# Sequential Substitutions in a Nanobody Directed at Ribosome-Binding Factor A

The target is ribosome-binding factor A from a Marinimicrobia bacterium, and the sequence shown may be only one domain of it.

Target sequence: MTISINSIKPYKRSTRLSNQIQKILCSIFIKDMLIDNAIISITKVNLSSDIKLANVHISIFTSNNTDPSEILDRIIKEKKEIKYKMGLLLNAKYVPELKFHLDTSMKSYDEINNLLKK

The binder is a nanobody, numbered here sequentially along the chain rather than by an antibody scheme.

Starting binder sequence: DVQLVESGGGLVQPGGSLRLSCAASGRTSGIILMGWFRQAPGKEREFVVAIFRKGGTVDAVSLEGRFTISRDNAKNTVYLQINSLRPEDTAVYYCASIVVEYDESTGEAPLDSYWGQGTLVTVSS

Folding the sequences together gives this model.
């Protein structure tokens, strides 16, 4: 299971691709996140109907003194590198563009409970 | 694997202080967060405080700053300092960690969690 909840349900083509993108992005974020005071979770990936845009919804768990929007801004600044790394792992001719959205954050203790329930 | 061992629990009087320890061993290089939870008799386990690898902390607002987490990176150990103890602080205190488990065969880096067995803190007159 990825950081986000793993589900077993009937797959459509777009659902399979969305799940694949989610797994790849989780791996990219975790490898790079070890240098900061944050855990970045992908809560969902919604592909546009033409599969040219991936709307990536993220939740950011961080220390009390850090604004999650600051971490989102860093992710947005790295968007081209993230897309490039994803493209290498996706093994597809077309790599969707990425748009990142901050999920409405839960309170910190609710988020840490969810992370530890595995 | 990561193993967590708590120590330092015991019987204390109200208004006293206590310091709990949690020593991590095993694959500790993947630990990104360590922290403390507690479970009082008849209640659900609740979050107390946590500390990131780089030292940032998160604490439960309801605990009014009486609980302080710190770490000794050389020993892979976190400490929970509990001050101004009250009878309602009586609980089993659990250490927990979040660990990145990189799998080179799949290229995935899932997060796993590990828990200690807990240490009992009793606050009574």
């Amino acid at each position: 299971m990825t950081i986000s909840i793993n589900s077993i349900k009937p797959y459509k083509r777009s659902t399979r691709l969305s799940n694949q993108i989610q797994k790849i992005l989780c791996s990219i974020f975790i490898k790079d996140m070890l240098i900061d005071n944050a855990i970045i979770s992908i809560t969902k990936v919604n592909l546009s109907s033409d599969i040219k845009l991936a709307n990536v919804h993220i939740s950011i768990f961080t220390s009390n003194n850090t604004d999650p929007s600051e971490i989102l801004d860093r992710i947005i600044k790295e968007k081209k590198e993230i897309k490039y790394k994803m493209g290498l792992l996706l093994n597809a001719k077309y790599v969707p563009e990425l748009k990142f959205h901050l999920d409405t954050s839960m309170k910190s203790y609710d988020e840490i409970n969810n992370l530890l329930k595995k | 694997d990561v193993q967590l061992v708590e120590s330092g629990g015991g019987l204390v009087q109200p208004g006293g202080s206590l310091r709990l320890s949690c020593a991590a061993s095993g694959r500790t290089s993947g630990i990104i967060l360590m922290g403390w939870f507690r479970q009082a008799p008849g209640k659900e386990r609740e979050f107390v405080v946590a500390i990131f690898r780089k030292g940032g902390t998160v604490d439960a607002v309801s605990l009014e700053g009486r609980f302080t987490i710190s770490r000794d990176n050389a020993k892979n150990t976190v400490y929970l300092q509990i001050n101004s103890l009250r009878p309602e602080d009586t609980a089993v205190y659990y250490c927990a960690s979040i660990v990145v488990e990189y799998d080179e065969s799949t290229g995935e880096a899932p997060l796993d969690s590990y828990w200690g067995q807990g240490t009992l803190v009793t606050v009574s007159s």

All structures and outcomes below are computed, not measured: each verdict on binding derives from a model's own scoring of the predicted interface.

## 1. K54G and P110S

The first mutant carries two substitutions, K54G in CDR2 and P110S in CDR3. In the starting binder, which serves as the first reference, the K54 side chain hydrogen-bonds to the backbone of target I35 and lies against I35 and D36, while its backbone hydrogen-bonds to N37. P110 has no lasting contact with the target.

When introduced into this binder, the pair is predicted to improve binding to the target by a large margin, and the mutant becomes the new reference. G54 now forms a backbone-to-backbone hydrogen bond with D36, and S110 only grazes I30. Nearby in CDR3, G107 gains a backbone hydrogen bond to K31, which A109 also contacts. Since the lysine's side-chain contacts are lost, the contact list does not fully explain the gain, and the two substitutions cannot be separated.

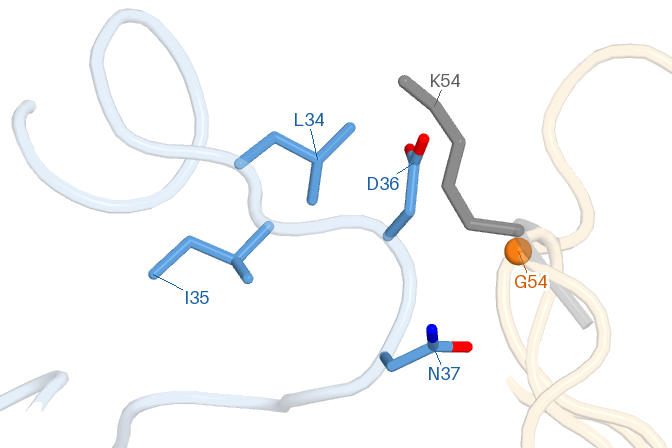
Close-up of K54G, with the old side chain in gray, the new one in orange and target residues L34, I35, D36 and N37 in blue. Throughout, dashed lines are the polar contacts of just the one model drawn; a bond that most other predictions lack is treated as absent in the text.

## 2. S97L and I98K

Both substitutions fall in CDR3. In the reference, S97 makes only slight contact with target L116, whereas I98 sits among I39, L115 and L116, a wholly hydrophobic group.

The S97L/I98K mutant looks like a step backward in the model's prediction, and the reference stands. L97 touches L116 no more than the serine did. K98 loses I39 but keeps L115 and L116, adding a side-chain hydrogen bond to the backbone of L115, and S113 gains one to the backbone of K118. A plausible reason is that a charged lysine suits this greasy surface less well than isoleucine, despite the added hydrogen bonds.

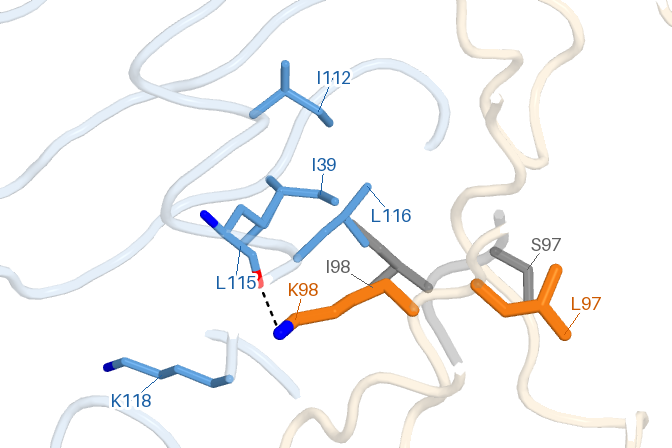
Close-up of S97L and I98K with target residues I39, I112, L115, L116 and K118.

## 3. E108L and A109Y

These neighbouring substitutions lie further along CDR3. E108 forms a salt bridge with target K23. A109 makes a backbone hydrogen bond to S27 and rests against I30 and K31.

Per the model, E108L with A109Y probably boosts affinity for the target, and the mutant becomes the reference. L108 gives up the salt bridge and sits against S27 instead. Y109 keeps the backbone hydrogen bond and now covers S27, I30 and K31, although G107 loses its hydrogen bond to K31. The gain may come from the larger, aromatic tyrosine covering more of the helix than alanine can, but the pair was not tested apart.

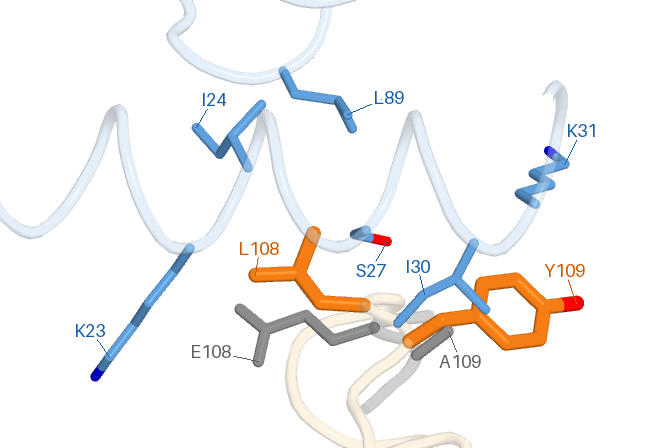
Close-up of E108L and A109Y with target residues K23, I24, S27, I30, K31 and L89.

## 4. F52N and L108D

F52 in CDR2 has the widest set of contacts in the binder, spanning target residues N37, A38, I39, F61, T62 and S63. L108 in CDR3 rests against S27. The mutant replaces them with asparagine and aspartate.

The F52N/L108D mutant is predicted to bind the target far more loosely, so the reference is retained. The modelled binder adopts a different pose, in which neither N52 nor D108 keeps a lasting contact. Asparagine is smaller and polar, and probably cannot replace the broad aromatic surface of F52; how much L108D contributes is unresolved.

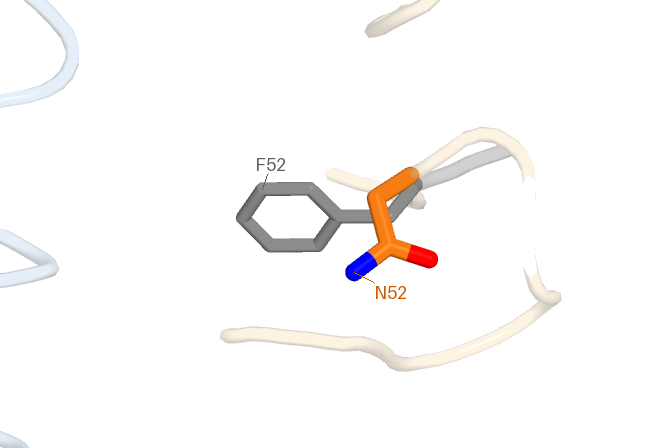
Close-up of F52N, with the old binder laid onto the new pose; no target residue is close enough to be drawn.

## 5. L108E and Y109P

This mutant changes both CDR3 positions last altered in the reference. L108 contacts S27; Y109 hydrogen-bonds to S27 through its backbone and covers S27, I30 and K31.

When introduced into this binder, L108E and Y109P are predicted to impair binding to the target, and neither is kept. E108 only brushes S27. P109 still reaches S27, I30 and K31 but loses the backbone hydrogen bond, while V100 gains contact with L34. Proline's limited capacity for backbone hydrogen bonding is a likely factor.

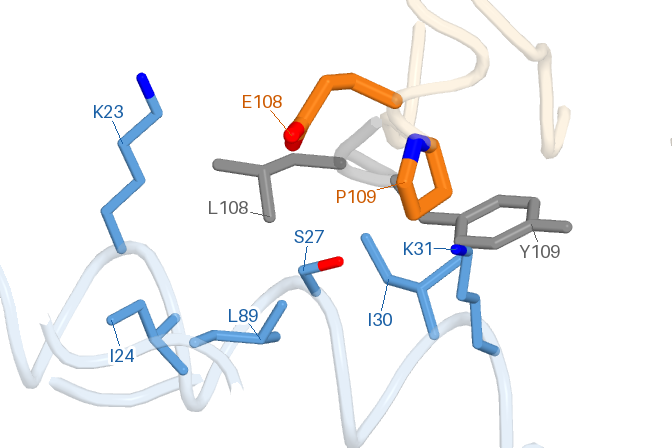
Close-up of L108E and Y109P with target residues K23, I24, S27, I30, K31 and L89.

## 6. I32W and Y109T

I32, in CDR1, sits against target L34 and I39. Y109 holds the S27, I30 and K31 patch described above.

The I32W/Y109T mutant looks like a large step backward by prediction, and the reference is unchanged. W32 keeps both old contacts, adds D36 and hydrogen-bonds through its side chain to the backbone of A38. T109 retains the backbone hydrogen bond but no longer rests against S27, and L108 gains contact with K23. The smaller threonine covers less surface than tyrosine, yet the contacts do not account for so large a loss.

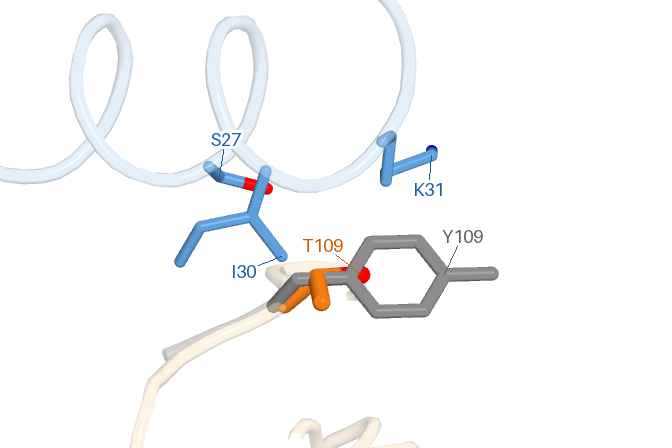
Close-up of Y109T with target residues S27, I30 and K31.

## 7. Y109P and S113G

Y109P returns, now beside S113G, also in CDR3. The S113 side chain hydrogen-bonds to the backbone of target L116 and lies against that residue.

Per the model, this combination probably lowers affinity for the target, and the reference stands. P109 again loses the backbone hydrogen bond to S27 while keeping its neighbours. G113 merely skims L115 and L116, and framework residue F47 loses I112. Glycine has no side chain with which to replace the serine's hydrogen bond, which may add to the cost.

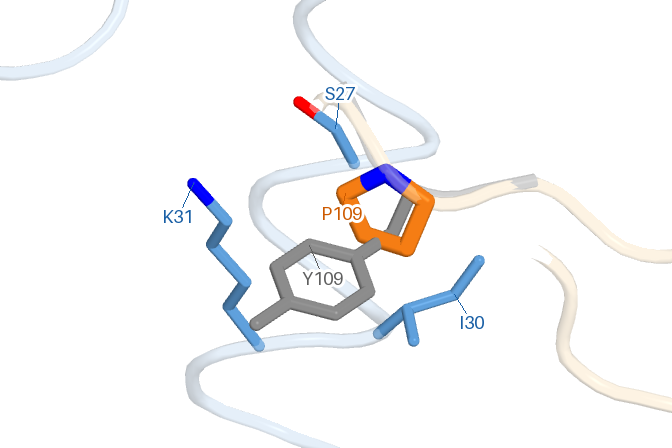
Close-up of Y109P with target residues S27, I30 and K31.

## 8. I32M and T57S

I32 contacts L34 and I39. T57, in CDR2, pairs with target N64 through a backbone-to-backbone hydrogen bond.

The I32M/T57S mutant is predicted to bind the target much as the reference does, and the reference is kept. M32 holds L34 but not I39, and S57 preserves the hydrogen bond to N64. G55 gains a backbone hydrogen bond to N37, and V58 reaches N64. Both replacements are conservative, which probably explains the small effect.

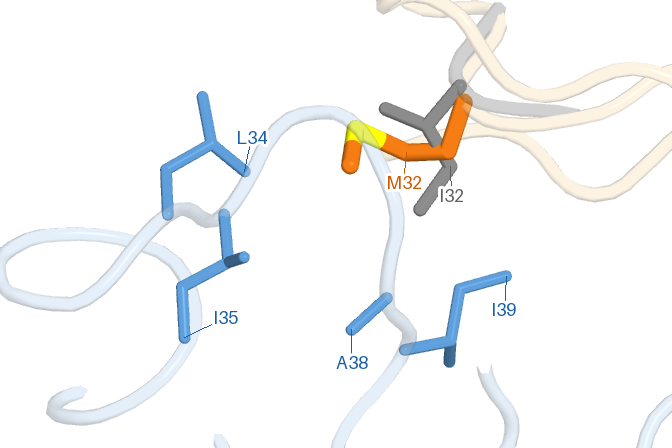
Close-up of I32M with target residues L34, I35, A38 and I39.

## 9. F52N and S113V

Here the CDR2 substitution F52N is paired with S113V in CDR3. The residues replaced are the phenylalanine spanning N37 to S63 and the serine bonded to the backbone of L116.

When introduced into this binder, the pair is predicted to impair binding to the target severely, and the reference remains. The model does not settle on a trustworthy placement, so no new contacts can be read. The loss of F52's aromatic surface is again a reasonable suspect, though S113V may share the blame.

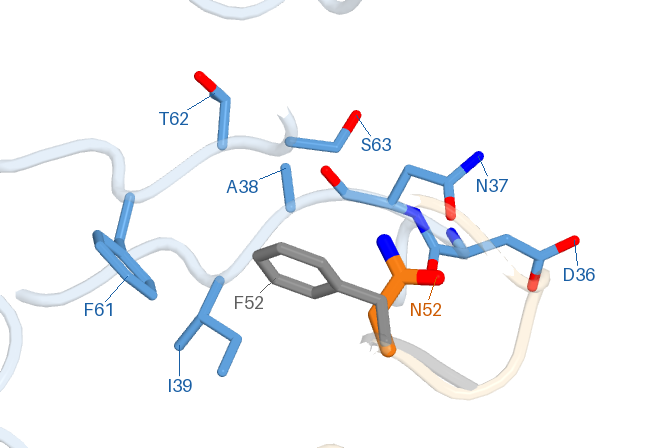
Close-up of F52N, with the variant laid onto the earlier design's pose, and target residues D36, N37, A38, I39, F61, T62 and S63.

## 10. F52N and Y109E

F52N now accompanies Y109E, so the mutant alters both the broad CDR2 contact and the tyrosine over S27, I30 and K31.

This mutant, too, looks like a pronounced step backward in the prediction, and the reference carries on. Once more the binder's placement is too uncertain for contacts to be assigned. Two aromatic side chains are lost together, so their separate costs cannot be told apart.

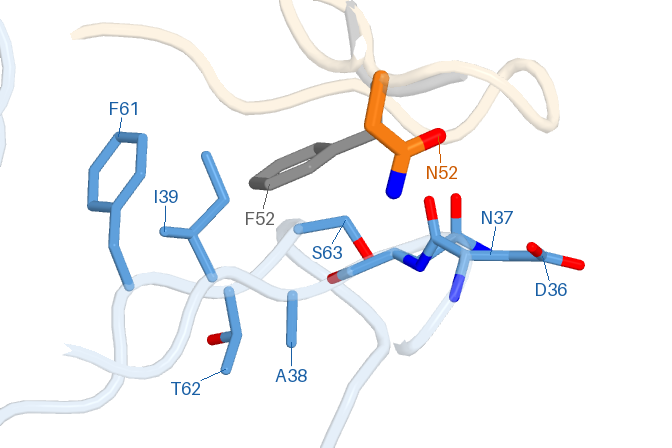
Close-up of F52N, with the variant laid onto the earlier design's pose, and target residues D36, N37, A38, I39, F61, T62 and S63.

## 11. G54H and L108Y

G54 in CDR2 makes a backbone-to-backbone hydrogen bond with D36, and L108 in CDR3 contacts S27.

Per the model, G54H with L108Y probably lowers affinity for the target, and neither substitution is adopted. H54 loses the hydrogen bond and only lightly meets D36 and N37. Y108 leaves S27 for I24. The lost hydrogen bond offers one likely reason, but the effect of L108Y is not isolated.

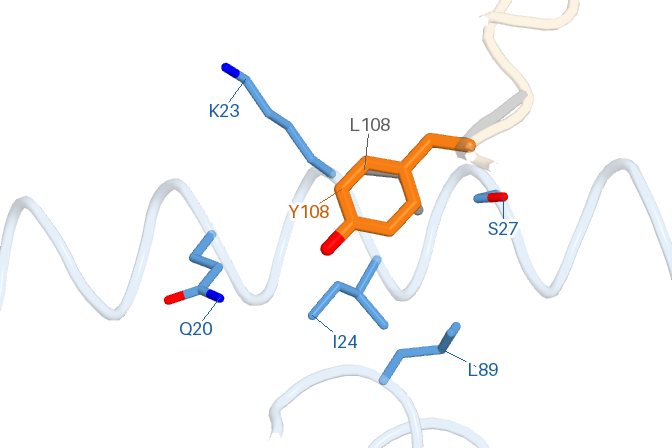
Close-up of L108Y with target residues Q20, K23, I24, S27 and L89.

## 12. I32R and V58S

I32 again changes, this time to arginine, alongside V58S in CDR2. V58 rests against target F61 and S63.

The I32R/V58S mutant is predicted to bind the target about as tightly as the reference, which is retained. R32 keeps L34, forms a salt bridge with D36 and hydrogen-bonds to the backbone of I35. S58 keeps F61 but loses S63; F47 gains F61, and I98 loses I39. The new charge pairing may offset the hydrophobic contact given up.

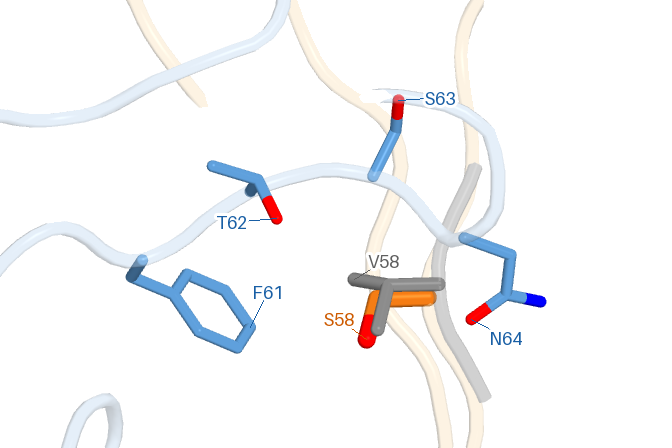
Close-up of V58S with target residues F61, T62, S63 and N64.

## 13. S97R and S113V

Both substitutions are in CDR3. S97 makes only slight contact with L116, while S113 hydrogen-bonds to that residue's backbone.

When introduced into this binder, S97R and S113V are predicted to impair binding to the target greatly, and the reference stays. The pose shifts: R97 finds no lasting contact and V113 only grazes L115. L33 loses F61, F52 loses I39 and A96 loses L116, though G55 gains a backbone hydrogen bond to N37. Valine's side chain cannot hydrogen-bond as serine's does, a likely part of the loss.

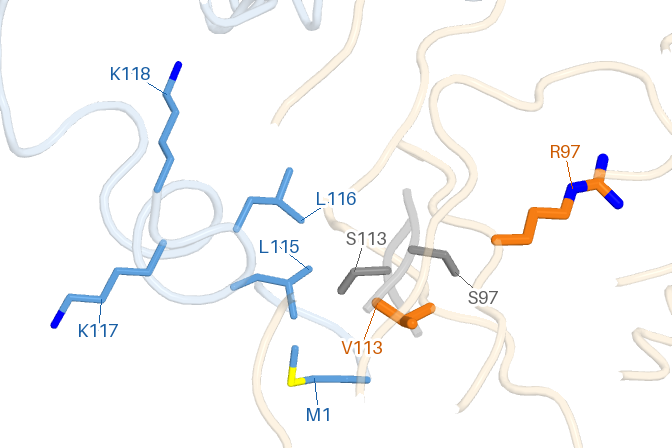
Close-up of S97R and S113V with target residues M1, L115, L116, K117 and K118.

## 14. L33W and G54N

L33, in CDR1, contacts target I39 and F61. G54 supplies the backbone hydrogen bond to D36.

The L33W/G54N mutant looks like a step backward by prediction, and the reference is kept. W33 adds I112 and L116 to its contacts, and N54 keeps the hydrogen bond while also touching D36 and N37. R53 gains D36 and V58 gains N64. However, F37 and F47 both lose I112, and F52 loses I39. The bulk of tryptophan may crowd out these neighbours.

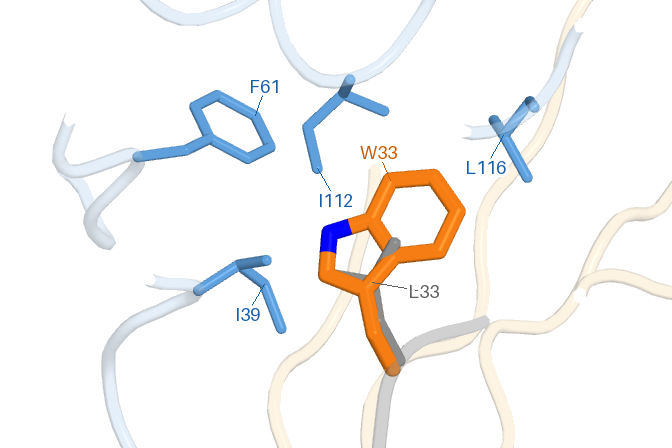
Close-up of L33W with target residues I39, F61, I112 and L116.

## 15. G54Y and G55P

The substitutions replace adjacent CDR2 glycines. G54 hydrogen-bonds to D36 through its backbone, and G55 lightly touches N37.

Per the model, G54Y with G55P probably lowers affinity for the target substantially, and the reference is unchanged. The pose shifts, and neither new residue has a lasting contact. The backbone hydrogen bonds from G56 to N37 and from T57 to N64 disappear, as does V58's contact with F61. Tyrosine and proline both restrict a backbone that glycine leaves flexible, which may disturb the loop.

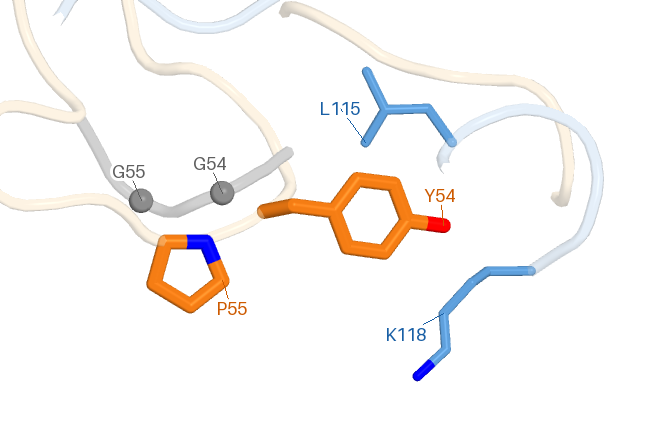
Close-up of G54Y and G55P, with the old binder laid onto the new pose, and target residues L115 and K118.

## The resulting binder

The best design overall is the mutant from section 3, which carries K54G, P110S, E108L and A109Y. It is predicted to bind far better than the starting binder.

Final binder sequence: DVQLVESGGGLVQPGGSLRLSCAASGRTSGIILMGWFRQAPGKEREFVVAIFRGGGTVDAVSLEGRFTISRDNAKNTVYLQINSLRPEDTAVYYCASIVVEYDESTGLYSLDSYWGQGTLVTVSS

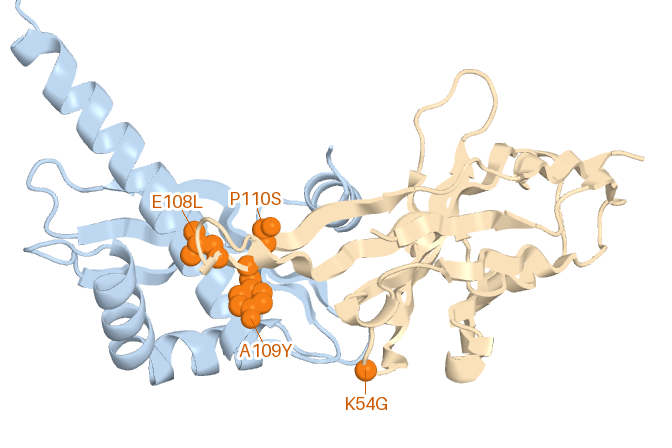
The whole final complex, with the target in pale blue, the binder in pale orange and the side chains that differ from the start as orange spheres.

## What this target wants from a binder

The predictions favor a broad aromatic residue at binder position 52, facing target residues N37 to I39 and F61 to S63. Every mutant with F52N fares far worse, although each carries a second substitution. They also favor tyrosine at 109, over S27, I30 and K31: proline, threonine and glutamate all appear in weaker mutants, again in combination.

Hydrophobic side chains suit positions 98 and 108, while serine suits 113, where it can bond to the backbone of L116; the evidence at each comes from paired substitutions. Glycine at 54 is the safest choice seen, since histidine, asparagine and tyrosine all accompany losses. Position 32 is more forgiving, with methionine and arginine tolerated in their pairs.

What the predictions advise against is polar replacement of F52, charge at 98, and proline at 109 or within the CDR2 glycines. Added contacts alone are a poor guide, as the tryptophan mutants at 32 and 33 show.